Tuning a minibinder against a DUF2505 family protein

The target was a DUF2505 family protein from Myxococcia. The sequence used here may be a single domain of it.

Target sequence: MQFEIVHTLPADPDTVMRVMQERAYYEYLQQHHPDVDRIEMLSLEDRGATVQRRVHYQPKPIIKSVGPKKVPPEAMAWVEESTLDKAARRLTFRNVPVKDWVQERMSNSGTIELRDAGGGQTRRVVSGELKIRFPLLGAIAERVVYGKAKEILDGEARLFAEYLKTRG

Starting binder sequence: NELSKIKKALYEFMKRTKDPELKKYAKELYDAISREDESDEEDEEDEKEKKRLIKLALVLLFYFPDEQ

Backbone model:
């Protein structure tokens, strides 16, 4: 499925871009985000014109068990691998599932654009594709996963505003 | 119809699975989904139950495929 998620953030695009490079921001998200158990910046490599990042996400599971079987939480975890183009204020990402067999069945990639919205604000546009290889059920599964991902991203946008109050 | 697709996938899973506990659970899901599919009720609680059953079936079928 194709998707687009838009938020207005209460900071100019350069400030938003700097916050996306701060380990403290991801620590703040991990402490306060109600839908995620772990958010950790694994690496950041500033290459001048571009910045490469890897961020580990462990969501609260959609379902913890199915009958007698427990769903391991890491089966729903991923690493966001991204390249930020500083001049373009655009980030390209790929969300890589932690489990190889999940990665073989699911792909998610896209772009994040940080557009000046005036008044010291940013219009953040997240767009891309989610594909689930699941016979008969792929479109249904894509809709369910997208809904969870949107909830997580909406929560991040709210917490961004709160983080700015603590950033000093 | 999404419930039809899910029921078909659960039925095929029940034929292939060698885990009797998962087979029993898949049948319970199949039966619960059949009741929602045949229901005349279109209220908010009914829609919430349908969504819950869909999520359970998807997780069962995606995370516990009957592969040897």
């Amino acid at each position: 499925m194709q998707f687009e998620i838009v938020h207005t953030l209460p900071a100019d695009p350069d400030t938003v871009m700097r916050v996306m490079q701060e380990r403290a921001y991801y620590e703040y998200l991990q402490q306060h985000h109600p839908d995620v158990d772990r958010i950790e910046m694994l690496s950041l490599e500033d290459r001048g014109a571009t910045v490469q990042r890897r961020v580990h996400y462990q969501p609260k599971p959609i379902i913890k068990s199915v009958g007698p079987k427990k769903v391991p939480p890491e089966a729903m975890a991923w690493v966001e691998e991204s390249t930020l183009d500083k001049a373009a204020r655009r980030l390209t990402f790929r969300n890589v599932p932690v489990k190889d067999w999940v990665q073989e069945r699911m792909s998610n990639s896209g772009t994040i654009e940080l557009r000046d919205a005036g008044g010291g604000q940013t219009r953040r546009v997240v767009s891309g594709e989610l594909k689930i290889r699941f016979p008969l059920l792929g479109a249904i599964a894509e809709r369910v996963v997208y809904g969870k991902a949107k909830e997580i991203l909406d929560g991040e946008a709210r917490l961004f505003a709160e983080y700015l109050k603590t950033r000093g | 119809n999404e419930l039809s697709k899910i029921k078909k996938a659960l039925y095929e899973f029940m034929k292939r699975t060698k885990d009797p506990e998962l087979k029993k659970y898949a049948k319970e899901l199949y039966d619960a989904i059949s009741r929602e599919d045949e229901s005349d009720e279109e209220d908010e609680e009914d829609e919430k139950e349908k969504k819950r059953l869909i999520k359970l079936a998807l997780v069962l079928l995606f995370y516990f495929p009957d592969e040897q």

The site combined loops and helices of the target. One stretch ran from I63 to M76 and included V66, P68 and K69. Another contributed W101, V102 and R105, and a third ran from F134 to V144, largely hydrophobic apart from R143.

The binder was a 68-residue design with three helices. Helix 1 lay against target L136, L137 and I140, helix 2 met the loop around target P68, and helix 3 reached across the site. Every structure and binding outcome described here was computed, with nothing measured in the laboratory. Each mutant was built on the baseline, meaning the best design up to that point, and compared with it.

The first mutant carried A9→V in helix 1 and was predicted to bind about as well as the starting design. Alanine had rested on target L137, and the larger valine reached L136 too. Meanwhile binder K5 lost its contact with L136, and binder K55 came away from target I63. The added bulk seemed to redistribute the packing without improving it, and alanine stayed.

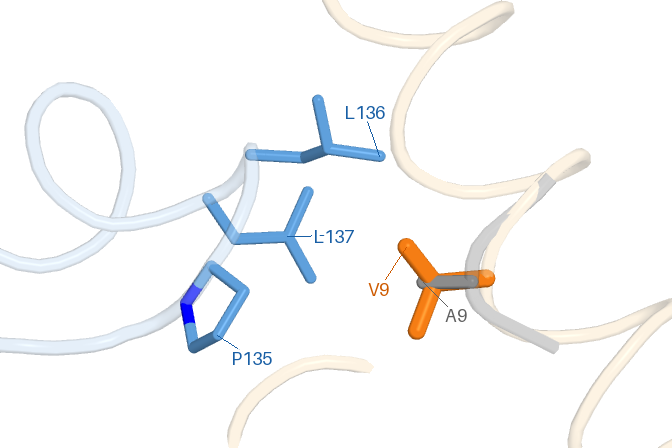
Binder A9→V beside target P135, L136 and L137, with the old side chain in gray, the new one in orange and target residues in blue. In every panel, a dashed line is a polar contact in that particular model; the description keeps to bonds found in a majority of the models.

With K51→E in helix 3, the binder was predicted to bind more tightly. The lysine had made no lasting contact with the target, whereas the glutamate formed a salt bridge with target R143, which already paired with binder E2. Replacing a positive charge near an arginine with a negative one can turn repulsion into attraction, the likely explanation here. This mutant became the baseline.

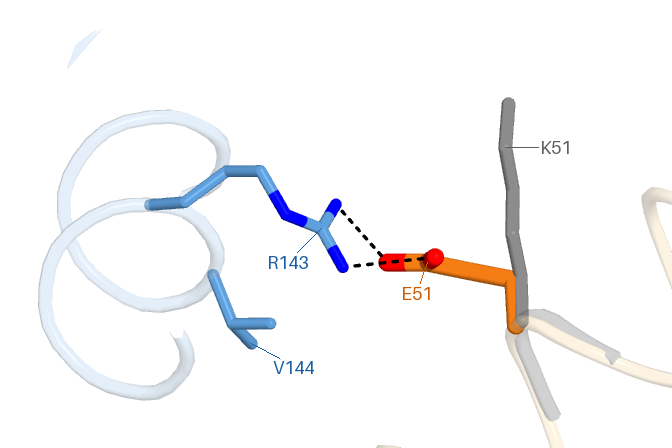
Binder K51→E with target R143 and V144.

The substitution E2→L, at the start of helix 1, was expected to hurt a great deal. The glutamate had both leaned on target I140 and paired with R143, and leucine could do only the former. Binder E51 also lost its bridge to R143, and binder K5 and I6 slipped off I140, while binder Y63 picked up target V71. The acid at position 2 therefore appeared to help hold this whole end of the interface in place. The baseline kept E2.

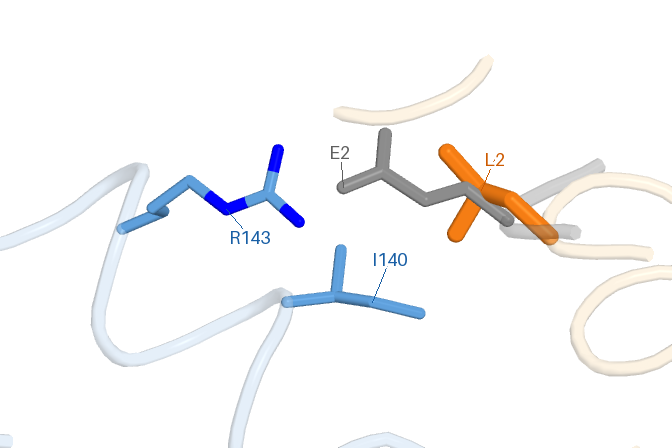
Binder E2→L with target I140 and R143.

A mutant combining E2→Y with K55→F in helix 3 was predicted to bind more weakly. Tyrosine still touched target I140, but R143 again lost its bridges to both binder positions 2 and 51. Phenylalanine at 55 met the same target residues as the lysine had, I62, I63 and V144. Elsewhere, binder P65 gained target W101 and binder L58 lost target A141. The missing charge pairs were a plausible cause, given the leucine result, although the two substitutions could not be separated. Neither was kept.

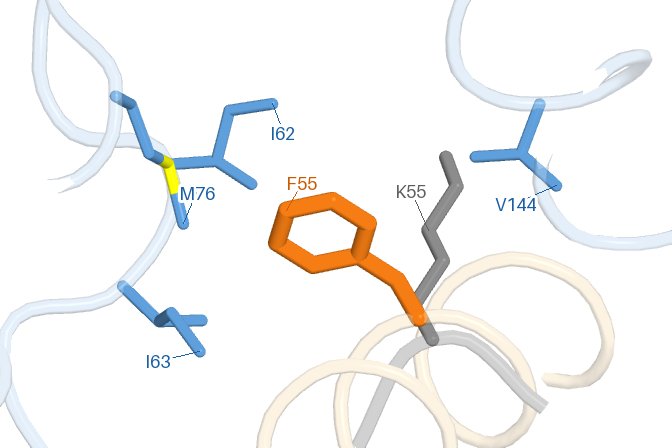
Binder K55→F among target I62, I63, M76 and V144.

Pairing E2→D with F62→M in helix 3 was also expected to hurt. The shorter aspartate preserved both the I140 contact and its own bridge to target R143, yet the bridge from binder E51 disappeared. Binder F62 had been surrounded by target W101, V102, R105, M106 and F134, and methionine retained only F134 while adding A141. Binder L58 and L61 left target F134, despite new contacts from binder V59 to target V71 and from L61 to target L137. A flexible methionine may have filled this pocket less well than a flat ring, but the shorter acid could have shared the blame. The baseline was unchanged.

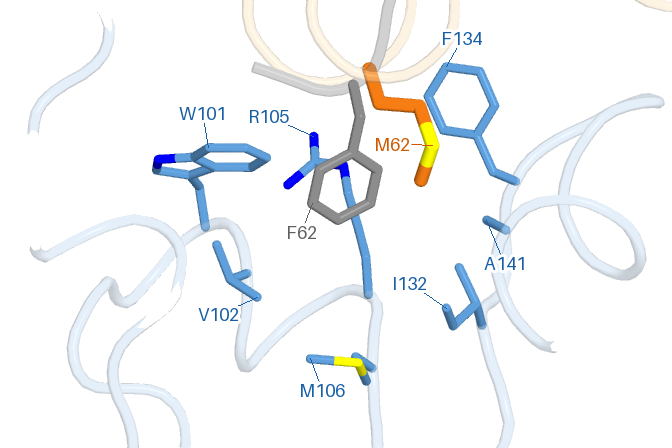
Binder F62→M with target residues including W101, V102, R105, M106 and F134.

Next came Y63→F in helix 3 together with P65→G in the following loop, a mutant predicted to bind more tightly. The tyrosine had hydrogen-bonded to the backbone of target A75 while sitting against A75, M76 and W101. Phenylalanine gave up that bond, kept the packing and added target V102. Binder position 65 had no persistent target contact as either residue, and binder K55 drew away from target I62 and I63. The greasy pocket may have suited a ring without a hydroxyl, or glycine may have let the end of the helix relax, so the credit belonged to the pair. Both joined E51 in the new baseline.

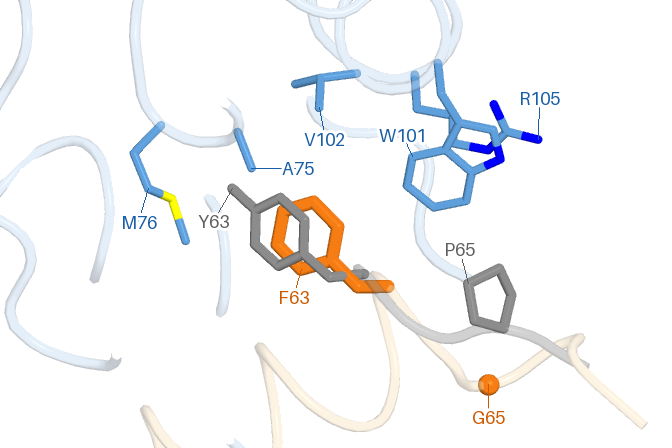
Binder Y63→F and P65→G with target A75, M76, W101, V102 and R105.

Changing the binder's first residue, N1→S, made no appreciable difference to predicted binding. Neither small polar side chain engaged the target consistently, so there was little to gain or lose. The substitution was not adopted.

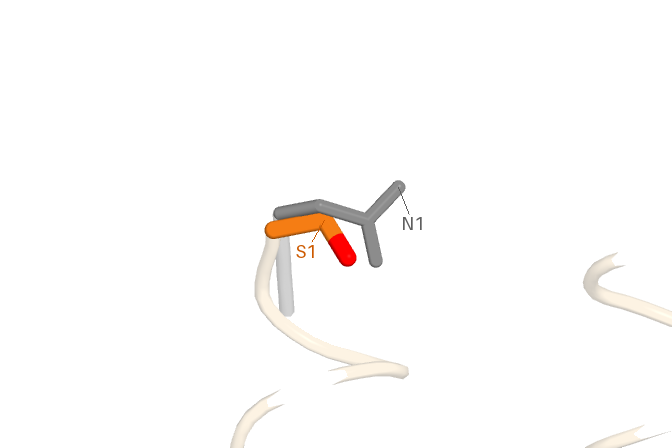
Binder N1→S, with no target residue near enough to be drawn.

Two substitutions in helix 1, K5→T and M14→I, left predicted binding roughly level. The long lysine had spanned target L136 and I140, while threonine reached only I140. Binder K8 also lost L136, and binder L61 gained target L137. Position 14 stayed clear of the target in both forms. The contacts with L136 looked dispensable, but without a gain the baseline stood.

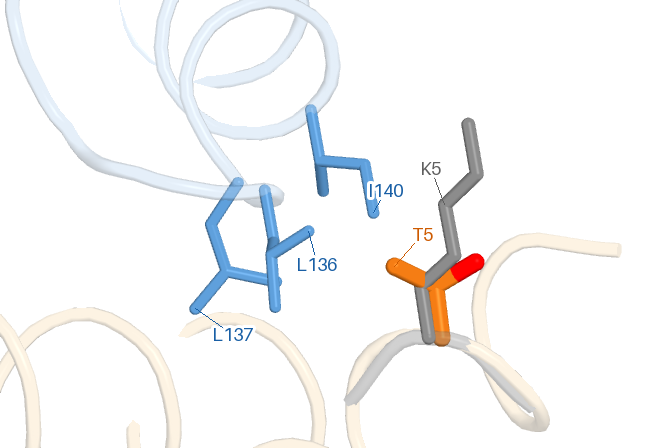
Binder K5→T with target L136, L137 and I140.

The K8→F mutant, again in helix 1, was expected neither to help nor to hurt. The aromatic ring lay on target L136 just as the lysine had, and found no further partner. A lysine's carbon chain can already cover some hydrophobic surface, which may be why a greasier residue added nothing. K8 remained.

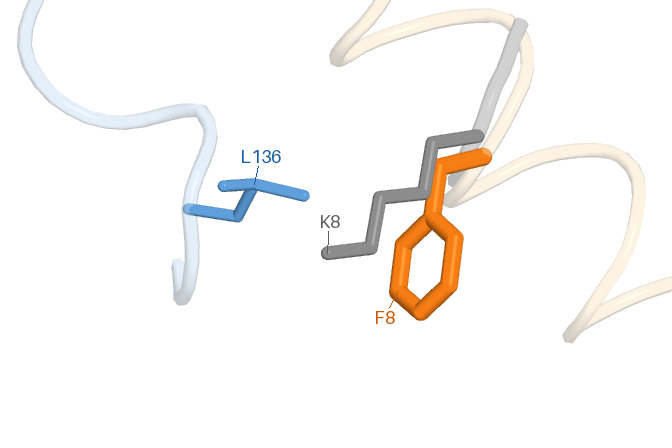
Binder K8→F beside target L136.

Trimming a helix 1 side chain with I6→V gave a mutant predicted to bind much like the baseline. Isoleucine had packed against target I140, whereas valine, one carbon smaller, only grazed L137 and I140. Close packing at this position was apparently not essential. The baseline retained isoleucine.

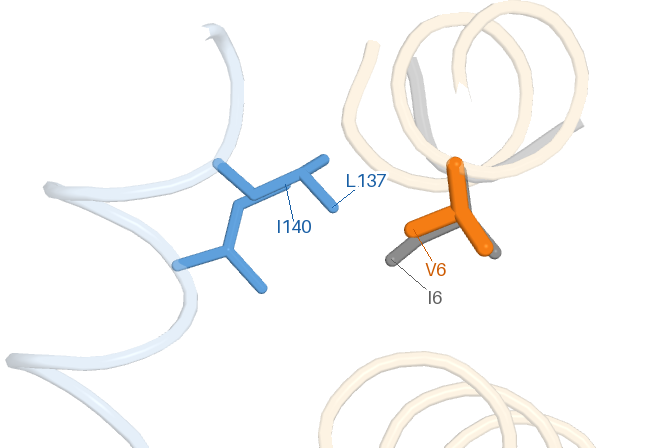
Binder I6→V with target L137 and I140.

On its own, K5→T had little effect on predicted binding. As before, threonine held target I140 and let go of L136, binder K8 lost L136, and binder L61 gained target L137. This tied the earlier rearrangement to position 5 and suggested that M14→I had contributed little. Threonine was again left out.

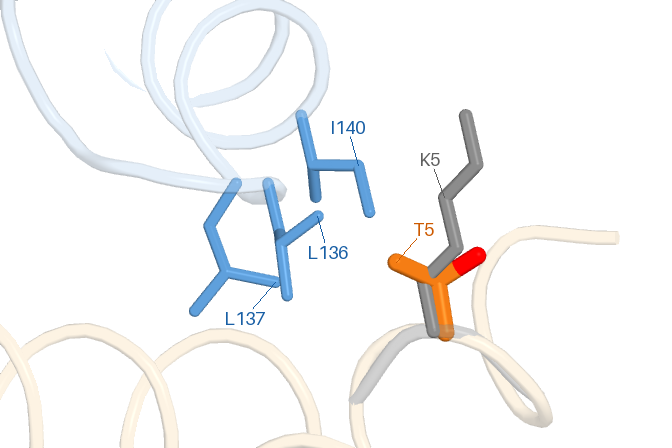
Binder K5→T as a single substitution, with target L136, L137 and I140.

The charge reversal E12→K in helix 1 left the binding prediction essentially where it was. Neither residue had a stable partner on the target. Set beside K51→E, this suggested that a charge mattered when a counterpart lay within reach. E12 stayed.

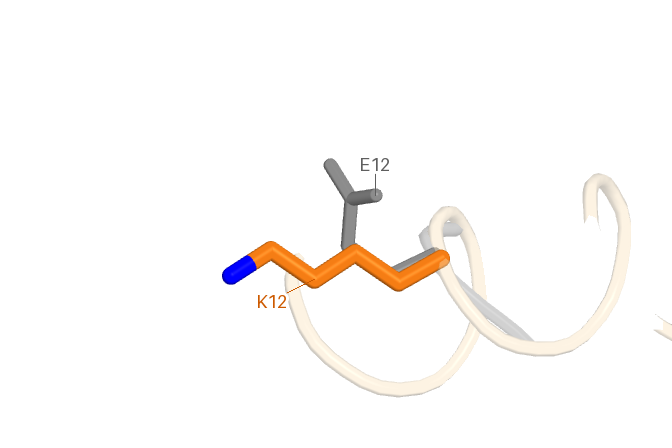
Binder E12→K, with no target residue close enough to show.

Combining E21→T in helix 2 with L60→W in helix 3 produced a mutant predicted to bind more weakly. Threonine maintained the glutamate's contact with target P68. Leucine had touched target V66, and tryptophan extended to P68 and K69 as well. Binder Y25 gained P68 and binder L61 gained target L137, but binder L22 lost P68 and binder F64 lost V66. The large indole may have crowded its neighbors off the target loop, though an effect of the threonine could not be excluded. Both substitutions were dropped.

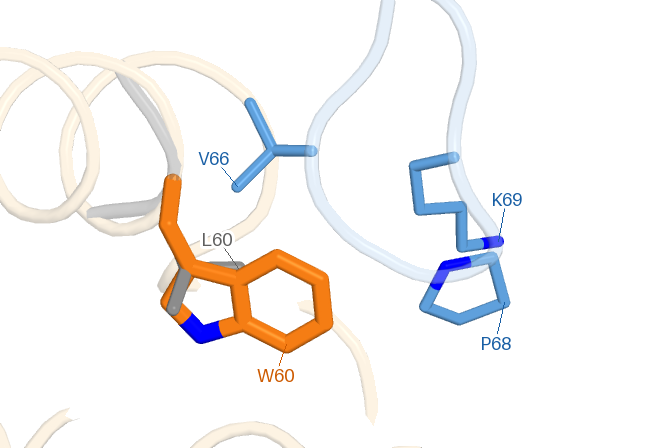
Binder L60→W with target V66, P68 and K69.

Enlarging a helix 3 residue with L58→F was expected to hurt. Leucine had nestled among target F134, L137, I140, A141 and V144. Phenylalanine kept A141 and V144 and reached V145, but abandoned F134, L137 and I140. Binder K5 lost I140, and binder F63 traded target V102 for V71. A new salt bridge from binder D66 to target R105, and a contact from binder K55 to target I62, did not make up the difference. The rigid ring probably could not fit the hollow that leucine filled, and L58 was retained.

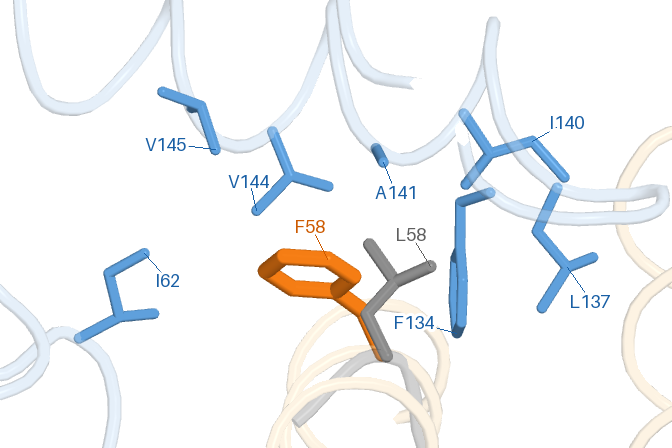
Binder L58→F with target residues including F134, L137, I140, A141, V144 and V145.

The charge-preserving pair K55→R in helix 3 and E67→D in the binder's tail was predicted to bind about as tightly as the baseline. Lysine had rested on target V144, while arginine only brushed I62, I63 and V144. The glutamate's salt bridge to target K69 faded to a marginal contact with the shorter aspartate. Neither original interaction seemed critical, and the pair was not carried forward.

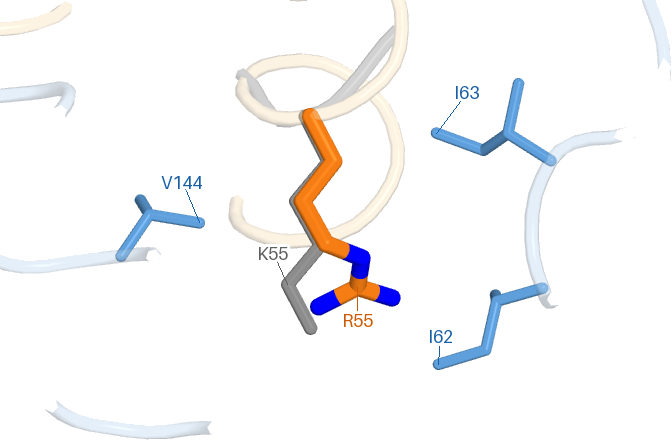
Binder K55→R with target I62, I63 and V144.

Removing a charge from a binder loop with D43→S was expected to be neutral. Neither aspartate nor serine made a sustained contact with the target, consistent with the flat result. The baseline held.

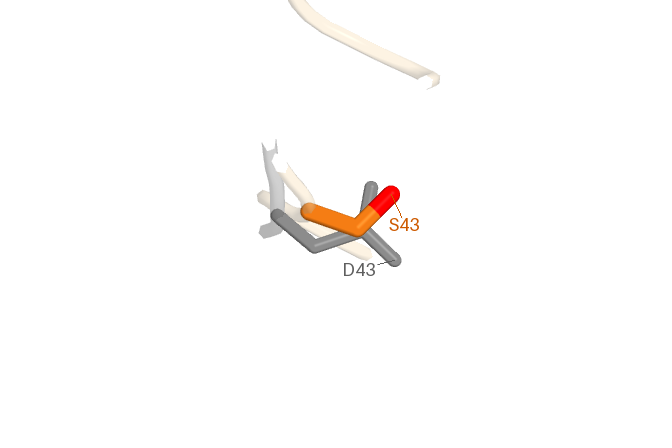
Binder D43→S, with no target residue in drawing range.

The best design overall carried K51→E, Y63→F and P65→G. It was predicted to bind more tightly than the starting design, and its interface was modelled with confidence.

Final binder sequence: NELSKIKKALYEFMKRTKDPELKKYAKELYDAISREDESDEEDEEDEKEKERLIKLALVLLFFFGDEQ

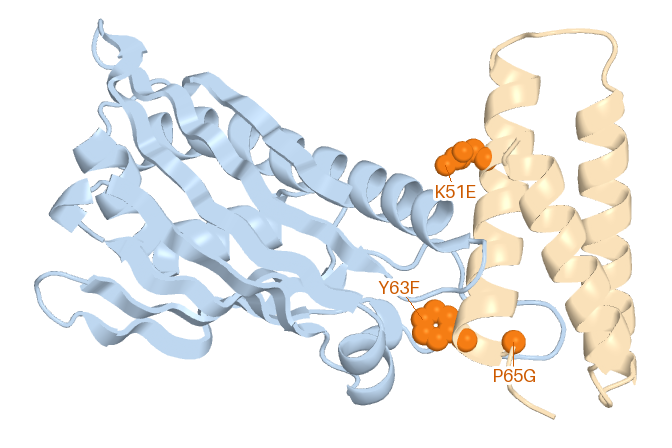
The final complex, with the target in pale blue, the binder in pale orange and the side chains that differ from the start as orange spheres.

For this target, the predictions favored a well-fitted hydrophobic face on binder helix 3. That meant leucine at 58 for the hollow between target F134 and V144, and phenylalanine at 62 against target W101, R105 and F134, although the evidence for 62 came from a double mutant. Phenylalanine at 63, against target A75, M76, W101 and V102, was favored together with glycine at 65. Binder V59, L60 and F64 completed the face around target V66. Beside this packing, the predictions favored glutamates at binder positions 2 and 51, both paired with target R143.

They argued against an uncharged residue at binder position 2 and an aromatic ring at 58, and less certainly against methionine at 62 or tryptophan at 60. The tested changes at binder positions 5, 6, 8 and 9, along the edge of the site, and at 1, 12, 14 and 43, which lacked lasting target contacts, offered no predicted gain.